# Mutations at the interface of a minibinder and an archaeal NadR/Ttd14 AAA domain

The starting minibinder covered a largely helical surface of an archaeal NadR/Ttd14 AAA domain-containing protein, where charged side chains surround aromatic and aliphatic ones. The 79-residue binder met this surface mainly through its third and fourth helices and its C-terminal tail.

Target sequence: MKKYVITGGPSSGKSTLLRALEKKGFAVIEESAKEVIFLEKQRGVNEPWLEETFVDFQTKIVELQLKKEAEIPSDTDIVFIDRGVPDVLAYFKHRKFEPSQKLLECVKNRKYEKVFLLEQLPVHKKADYRVEDEQEAKRISQLIKQSYQSLGYDLISVPPLGVRKRVEFVLKNM

Starting binder sequence: MESDEERAEEIRRYIREHVSDEGVFEILESMGESDLLFFYKQFRRLRRRAGGSPEEERAAARLFAETIRLYARYERGFR

Here is the predicted structure of the unmutated complex.
């Protein structure tokens, strides 16, 4: 089984690329954060990412991610993963929290074949466009890159191309 | 099978019929396809549980709309 991470800052086109890969018949593991948010909302818990609950929230995301990776059918050849476990280190650094030793061990025990980092897409000005949001997305993307590099992964940068060309790029570099 | 566009339009129509929330419509329009498919699956499950009464349909639509708004906040400012 070969596990390929697709990652990047917010609004990098990650969701569109993963759907295109799924339409081509590849197994895809969806981002665990959106599932935890949905589950917590059903329990009446809003905004679990706030400072008081940040560590607990990220722990639930990692635990769900580990469970989903362990449940991949053993006959699966290739799976694309919407954010790998090491992404969590970027968020801890961004929010200025220290990861526990247990979390660091979880991150170190991952084996991904390759990591594709989506470069930020060109920004079209929208009604709610904010320059600080664009700068923040680039900062998070750089922190994600640093997290994987510190673990010895060689990241492959995916240019800001249309989705068909991005799929072709990923498939050529697997 | 329904296309992603048909799935998106079903969600938008359902939300418009039960919730007055322009911000949610903007989120659905800008949402990437993988996220859209995830939330579409949750939307279908909520509708099946709703039982068909107008009040239950409205409650399902509100829960869905609130969830995608929370996710959009997380993506924008809280990673």
């Amino acid at each position: 089984m070969k596990k390929y991470v697709i990652t990047g800052g917010p609004s990098s086109g990650k969701s569109t690329l993963l759907r295109a890969l799924e339409k081509k018949g590849f197994a895809v593991i969806e981002e665990s954060a959106k599932e935890v948010i949905f589950l917590e909302k059903q329990r009446g818990v809003n905004e679990p990412w706030l400072e008081e609950t940040f560590v607990d929230f990220q722990t639930k995301i990692v635990e769900l991610q580990l469970k989903k990776e362990a449940e991949i059918p053993s006959d699966t050849d290739i799976v694309f993963i919407d954010r790998g476990v090491p992404d969590v280190l970027a968020y801890f650094k961004h929010r200025k929290f220290e990861p526990s030793q247990k979390l660091l061990e979880c991150v170190k025990n991952r084996k991904y074949e390759k990591v594709f980092l989506l470069e930020q897409l060109p920004v079209h000005k929208k009604a709610d466009y904010r320059v600080e949001d664009e700068q923040e997305a680039k900062r998070i993307s750089q922190l994600i890159k640093q997290s994987y590099q510190s673990l010895g992964y060689d990241l492959i940068s995916v240019p800001p191309l249309g989705v068909r060309k991005r799929v072709e790029f990923v498939l050529k570099n697997m | 099978m329904e296309s992603d566009e048909e799935r998106a339009e079903e969600i938008r129509r359902y939300i418009r019929e039960h919730v007055s929330d322009e911000g949610v419509f903007e989120i659905l329009e800008s949402m990437g396809e993988s996220d859209l498919l995830f939330f579409y699956k949750q939307f279908r499950r909520l509708r099946r549980r709703a039982g068909g009464s107008p009040e239950e349909e409205r409650a399902a639509a509100r829960l869905f709309a609130e969830t995608i708004r929370l996710y959009a906040r997380y993506e924008r400012g809280f990673r």

All structures and all gains or losses in binding were computed, and none was checked by experiment. Each round was compared with the baseline, the best design up to that point. Mutations always refer to the binder.

## Round 1: R49N and E66M

Binder R49, in helix 3, only grazed target Q42, while E66, in helix 4, lay against target K41 and formed a salt bridge with it. With R49N and E66M, the design was predicted to bind worse. N49 made no lasting contact, and M66 still rested against the lysine but could not pair with its charge. The missing salt bridge was a plausible cause, although neither mutation was tested alone.

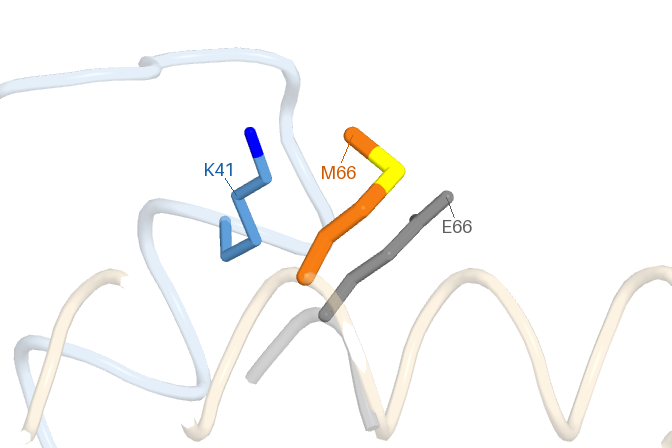
E66M beside target K41, with the old side chain in gray, the new one in orange and target residues in blue. Only one of the repeated predictions is pictured each time, with dashes for its possible hydrogen bonds; the description keeps to bonds found in a majority of the models.

## Round 2: S34E and D35N

In helix 3, S34 sat against target S15, sharing a backbone hydrogen bond, and D35 formed a salt bridge with target K34 near the acidic target residues E31 and D82. Predicted affinity was far lower after S34E and D35N. Binder E34 paired with target K34 but lost the serine contact and approached target E30 and D82, while N35 offered the lysine only a hydrogen bond. A longer, acidic side chain may have fitted poorly among those carboxylates.

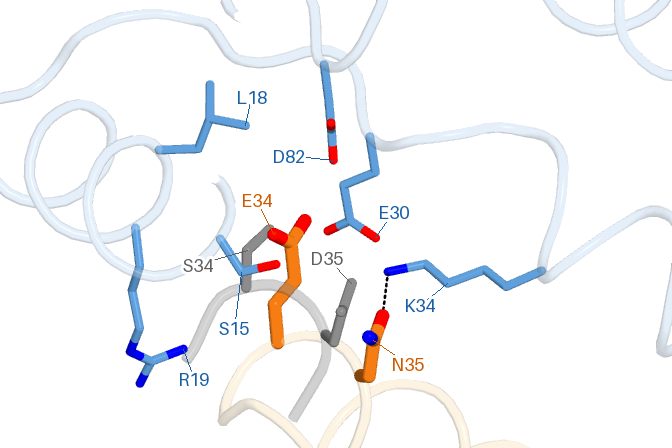
S34E and D35N with target S15, R19, E30, K34 and D82.

## Round 3: L70S

L70, in helix 4, nestled against target K41 and W49. Replacing it with serine was predicted to weaken binding. S70 still touched target W49 and formed hydrogen bonds with target K41 and the backbone of target N46. These polar contacts apparently did not make up for the nonpolar surface that leucine had buried.

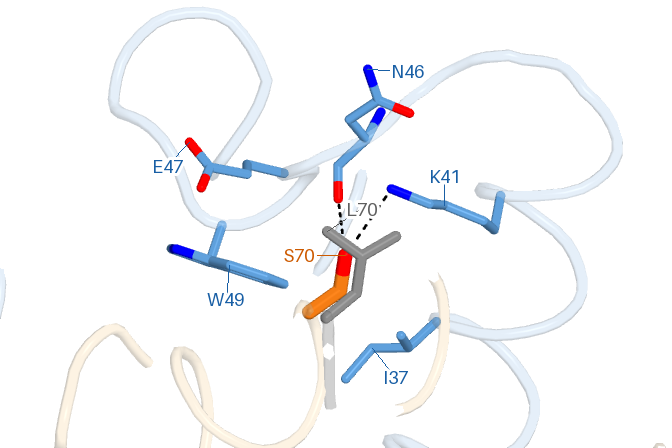
L70S with target I37, K41, N46, E47 and W49.

## Round 4: G77W

G77, in the tail after helix 4, had no persistent contact with the target. The G77W variant underperformed by a wide margin in silico. The tryptophan only brushed target D133 and I140, and nearby binder R79 lost its backbone hydrogen bond to target H94. Glycine permits backbone angles that other residues disfavor, so the tail may have needed its flexibility or small size.

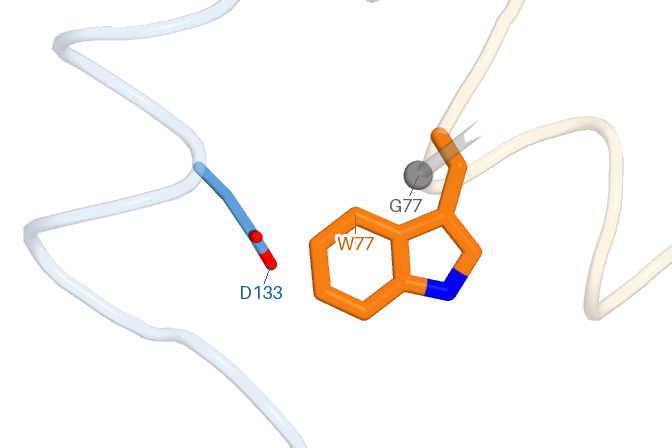
G77W near target D133.

## Round 5: D35S and E75P

Binder D35 paired with target K34, and E75, late in helix 4, lay near the similarly charged target E31. D35S and E75P together were predicted to diminish binding sharply. The variant could not be placed reliably on the target, leaving its contacts unknown. Serine cannot form a salt bridge and proline tends to disrupt helices, so either mutation could have contributed.

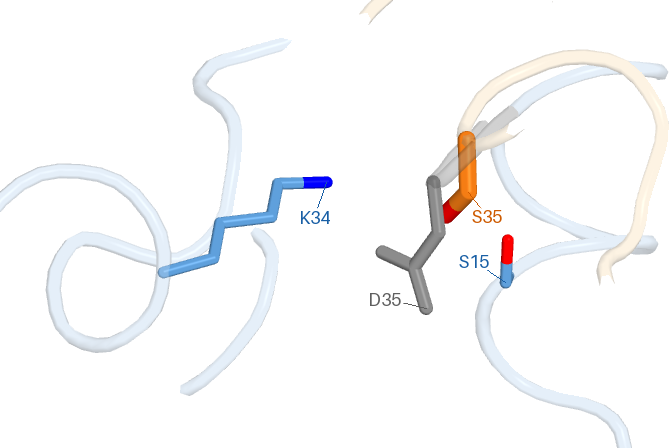
D35S near target S15 and K34, with the variant overlaid on the earlier design's pose.

## Round 6: D4E and E33D

D4, in helix 1, formed salt bridges with target R19 and K23, while E33, in helix 3, leaned against the same arginine and paired with the same lysine. Although D4E and E33D preserved both charges, the variant was predicted to bind far worse. E4 paired only with target R19, and the shorter D33 fell out of regular contact. This basic patch seemed to depend on reach as well as charge.

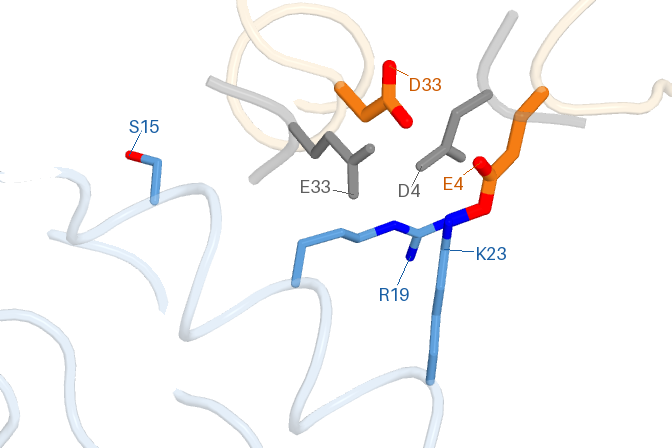
D4E and E33D with target S15, R19 and K23.

## Round 7: D4Y

D4Y replaced only the aspartate that bridged target R19 and K23. Predicted affinity was lower. Y4 found no stable partner, and although binder E33 gained a salt bridge to target R19, binder L37 lost contact with that arginine. A neutral ring was probably a poor substitute for a carboxylate facing positive charges.

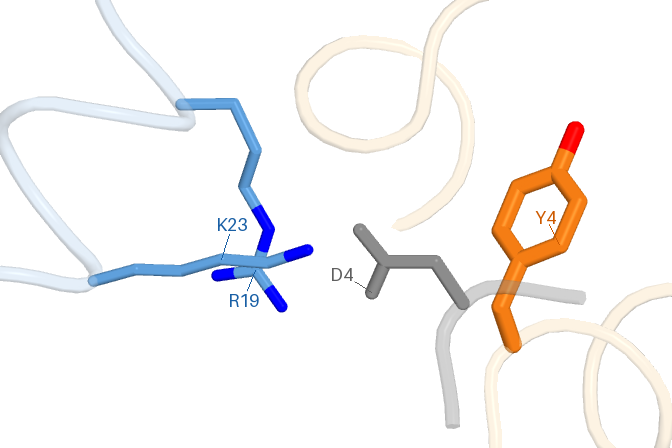
D4Y with target R19 and K23.

## Round 8: F38N and R49N

Binder F38, in helix 3, lay across target E30, K34 and E35, and R49 skimmed target Q42. F38N with R49N left predicted affinity about the same, and the baseline was retained. N38 made only glancing contacts, N49 made none that persisted, and the binder shifted on the target. New salt bridges from binder K41 to target E22 and E30 may have offset the lost aromatic contact.

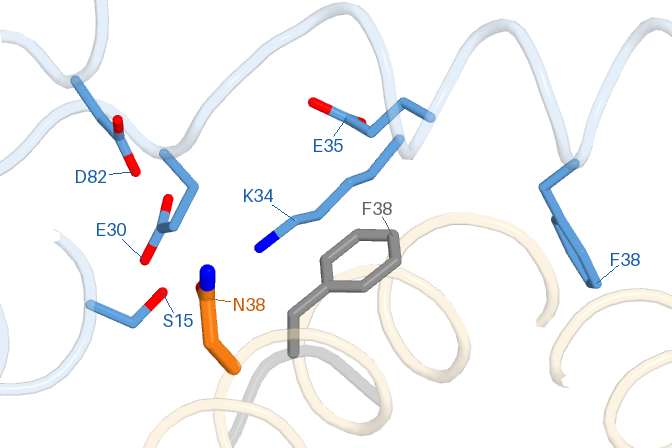
F38N with target S15, E30, K34, E35 and F38.

## Round 9: L70I and E75D

Binder L70 contacted target K41 and W49, and E75 sat near target E31. The combination of L70I and E75D underperformed in silico. I70 kept the leucine's partners and added target N46, while D75 scarcely reached target P10. Binder R76 lost its salt bridge to target D133. Both new residues favor helices less than those they replaced, which may have unsettled the end of helix 4.

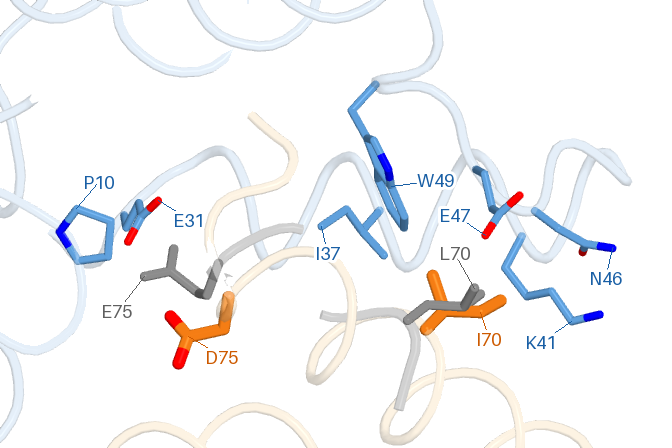
L70I and E75D with target P10, E31, K41, N46 and W49.

## Round 10: Q42K and L63F

Binder Q42, in helix 3, rested against target F38, and L63, in helix 4, against target K41. Q42K and L63F were predicted to strengthen binding, and both entered the baseline. K42 stayed beside target F38 and added a salt bridge to target E35, while the larger F63 spread over target F38, K41 and Q42. The added charge pair, the broader nonpolar contact or both could have explained the gain.

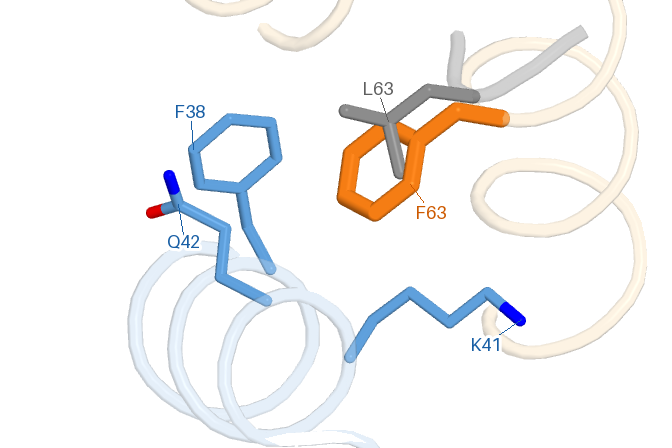
L63F with target F38, K41 and Q42.

## Round 11: F63D and R79F

Binder F63 covered target F38, K41 and Q42. The terminal R79 paired with target E31, lay against target R83 and Y91, and formed hydrogen bonds with target Y91 and H94. With F63D and R79F, predicted affinity was much lower. D63 retained only a salt bridge to target K41, and F79 made just a faint contact with target H94. Both sites lost most of their interactions, so the likely cost could not be assigned to either.

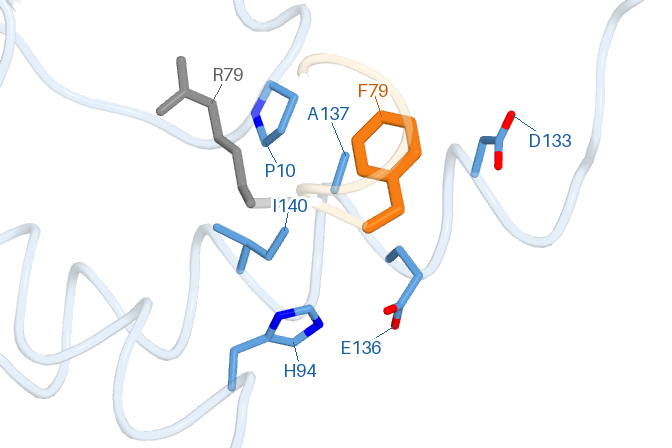
R79F with target P10, H94, D133 and I140, with the old binder overlaid on the new pose.

## Round 12: F43L and T67L

F43, in helix 3, lightly touched target F38, and T67, in helix 4, sat against the same ring. The variant with F43L and T67L outperformed the baseline in silico and replaced it. L43 had no consistent target contact, whereas L67 reached both target F38 and K41. Binder Y74 also gained a hydrogen bond to target E31. Leucine at 67 plausibly filled this nonpolar site better, though F43L may have helped indirectly.

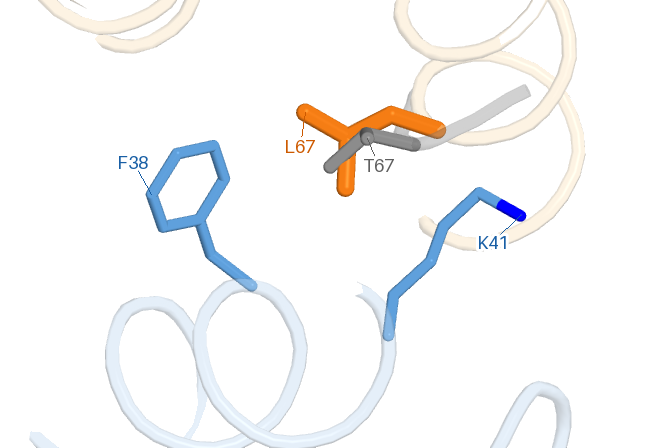
T67L with target F38 and K41.

## Round 13: Y74K and R76Y

Near the end of helix 4, Y74 formed a hydrogen bond with target E31 and lay against target A33, K34 and I37. R76 paired with target D133, close to target R130. Y74K and R76Y were predicted to weaken binding severely. No dependable binding orientation emerged, so the new contacts could not be assessed. Removing a well-embedded ring and a salt bridge together was a possible explanation.

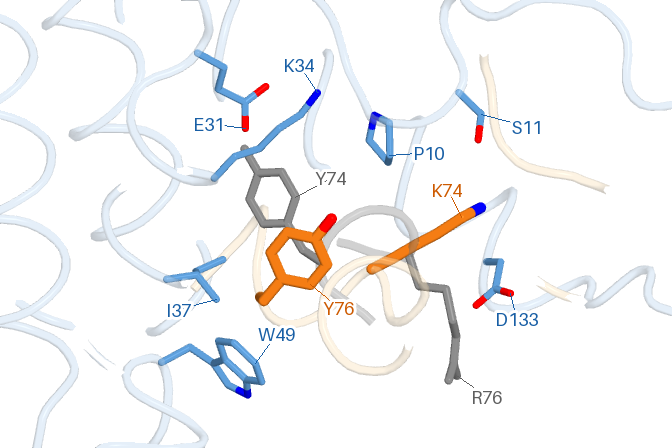
Y74K and R76Y with target E31, K34, I37, W49 and D133.

## Round 14: Y71F

In the baseline, Y71 of helix 4 lay against target K34 and I37 and formed a hydrogen bond with that lysine's backbone. Y71F, which removed only the hydroxyl, was predicted to boost binding and was carried forward. F71 kept both ring contacts, and binder F38 settled against target F38. The hydroxyl may have cost more to bury than its hydrogen bond returned.

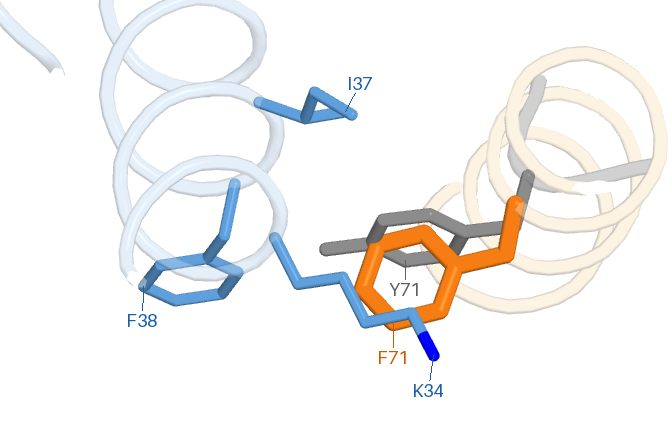
Y71F with target K34, I37 and F38.

## Round 15: E75K and R79W

By this stage, binder E75 paired with target K34 and made a backbone hydrogen bond to target S11, while still near target E31. R79 formed a hydrogen bond with target Q58 and lay along target I61 and Y91. The design with E75K and R79W was predicted to bind worse. K75 made no sustained contact, and W79 rested against target F54 and Y91. The added aromatic contact apparently did not compensate for the lost polar interactions.

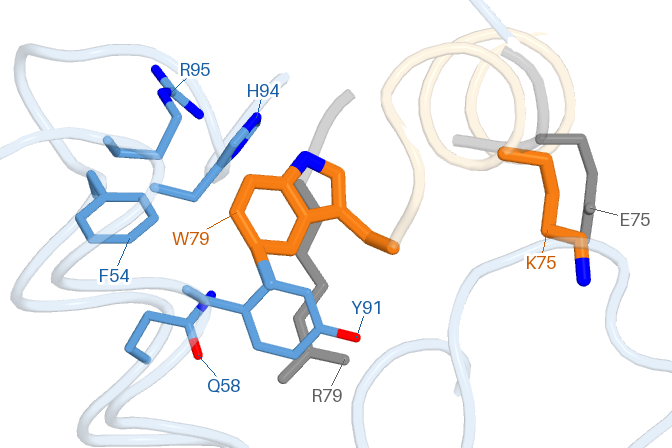
R79W and E75K with target F54, Q58, Y91, H94 and R95, with the old binder overlaid on the new pose.

## Round 16: R76Y

Binder R76 lay against target D133 and formed a salt bridge with it, despite the nearby positive charge of target R130. R76Y alone was predicted to diminish binding greatly. The binder shifted, and Y76 instead touched target S11 and made backbone hydrogen bonds to target S11 and K126. The arginine probably helped anchor the end of helix 4, and its loss may also have contributed in round 13.

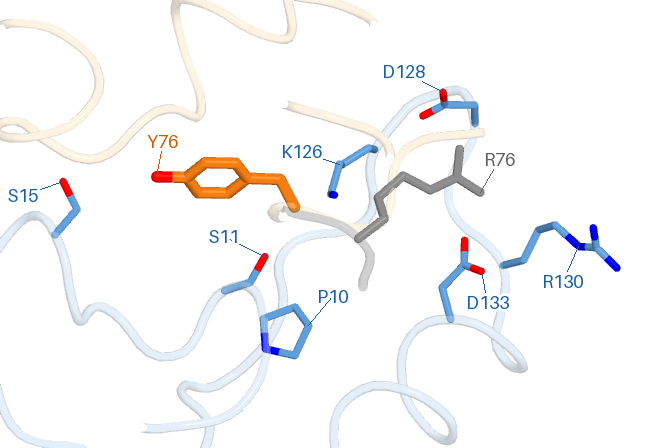
R76Y with target S11, K126, D128, R130 and D133.

## The final design

The best design came from round 14 and carried Q42K, F43L, L63F, T67L and Y71F. It was predicted to bind far better than the starting design, and its interface was modelled with confidence.

Final binder sequence: MESDEERAEEIRRYIREHVSDEGVFEILESMGESDLLFFYKKLRRLRRRAGGSPEEERAAARFFAELIRLFARYERGFR

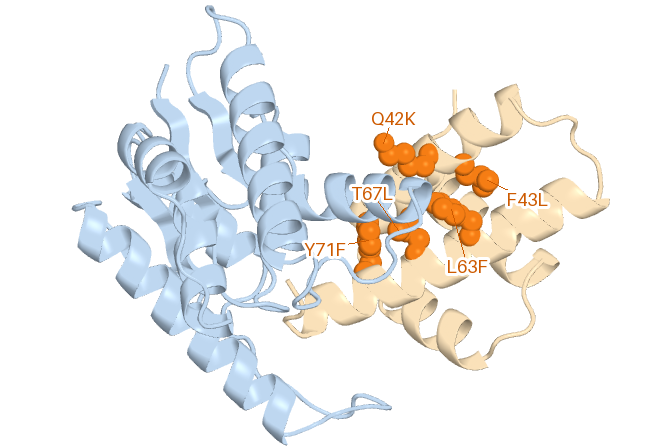
The final complex, with the target in pale blue, the binder in pale orange and side chains that differ from the start as orange spheres.

## What the predictions favored

The predictions favored a nonpolar face on helix 4, with binder F63, L67, L70 and F71 covering target I37, F38, W49 and the aliphatic portions of target K34 and K41. Binder Y74 extended this face and formed a hydrogen bond with target E31. Single mutations supported leucine over serine at 70 and phenylalanine over tyrosine at 71, while the evidence at 63, 67 and 74 came from paired changes.

Around this core, the favored design matched charges. Binder D4 and E33 faced the patch formed by target R19 and K23, binder D35 and E75 paired with target K34, and binder E66 with target K41. Binder K42, R73 and R76 met target E35, E47 and D133, respectively, though position 73 was never varied.

The predictions argued against aromatic replacements for binder D4, G77 and especially the apparent anchor R76. Less directly, they disfavored aromatics at 79, an acid at 34, a shorter acid at 33 and proline at 75. Enlarged nonpolar side chains appeared in better-ranked designs where they could reach target F38 and K41, while the rim and tail fared better with their charge pairs and glycine intact.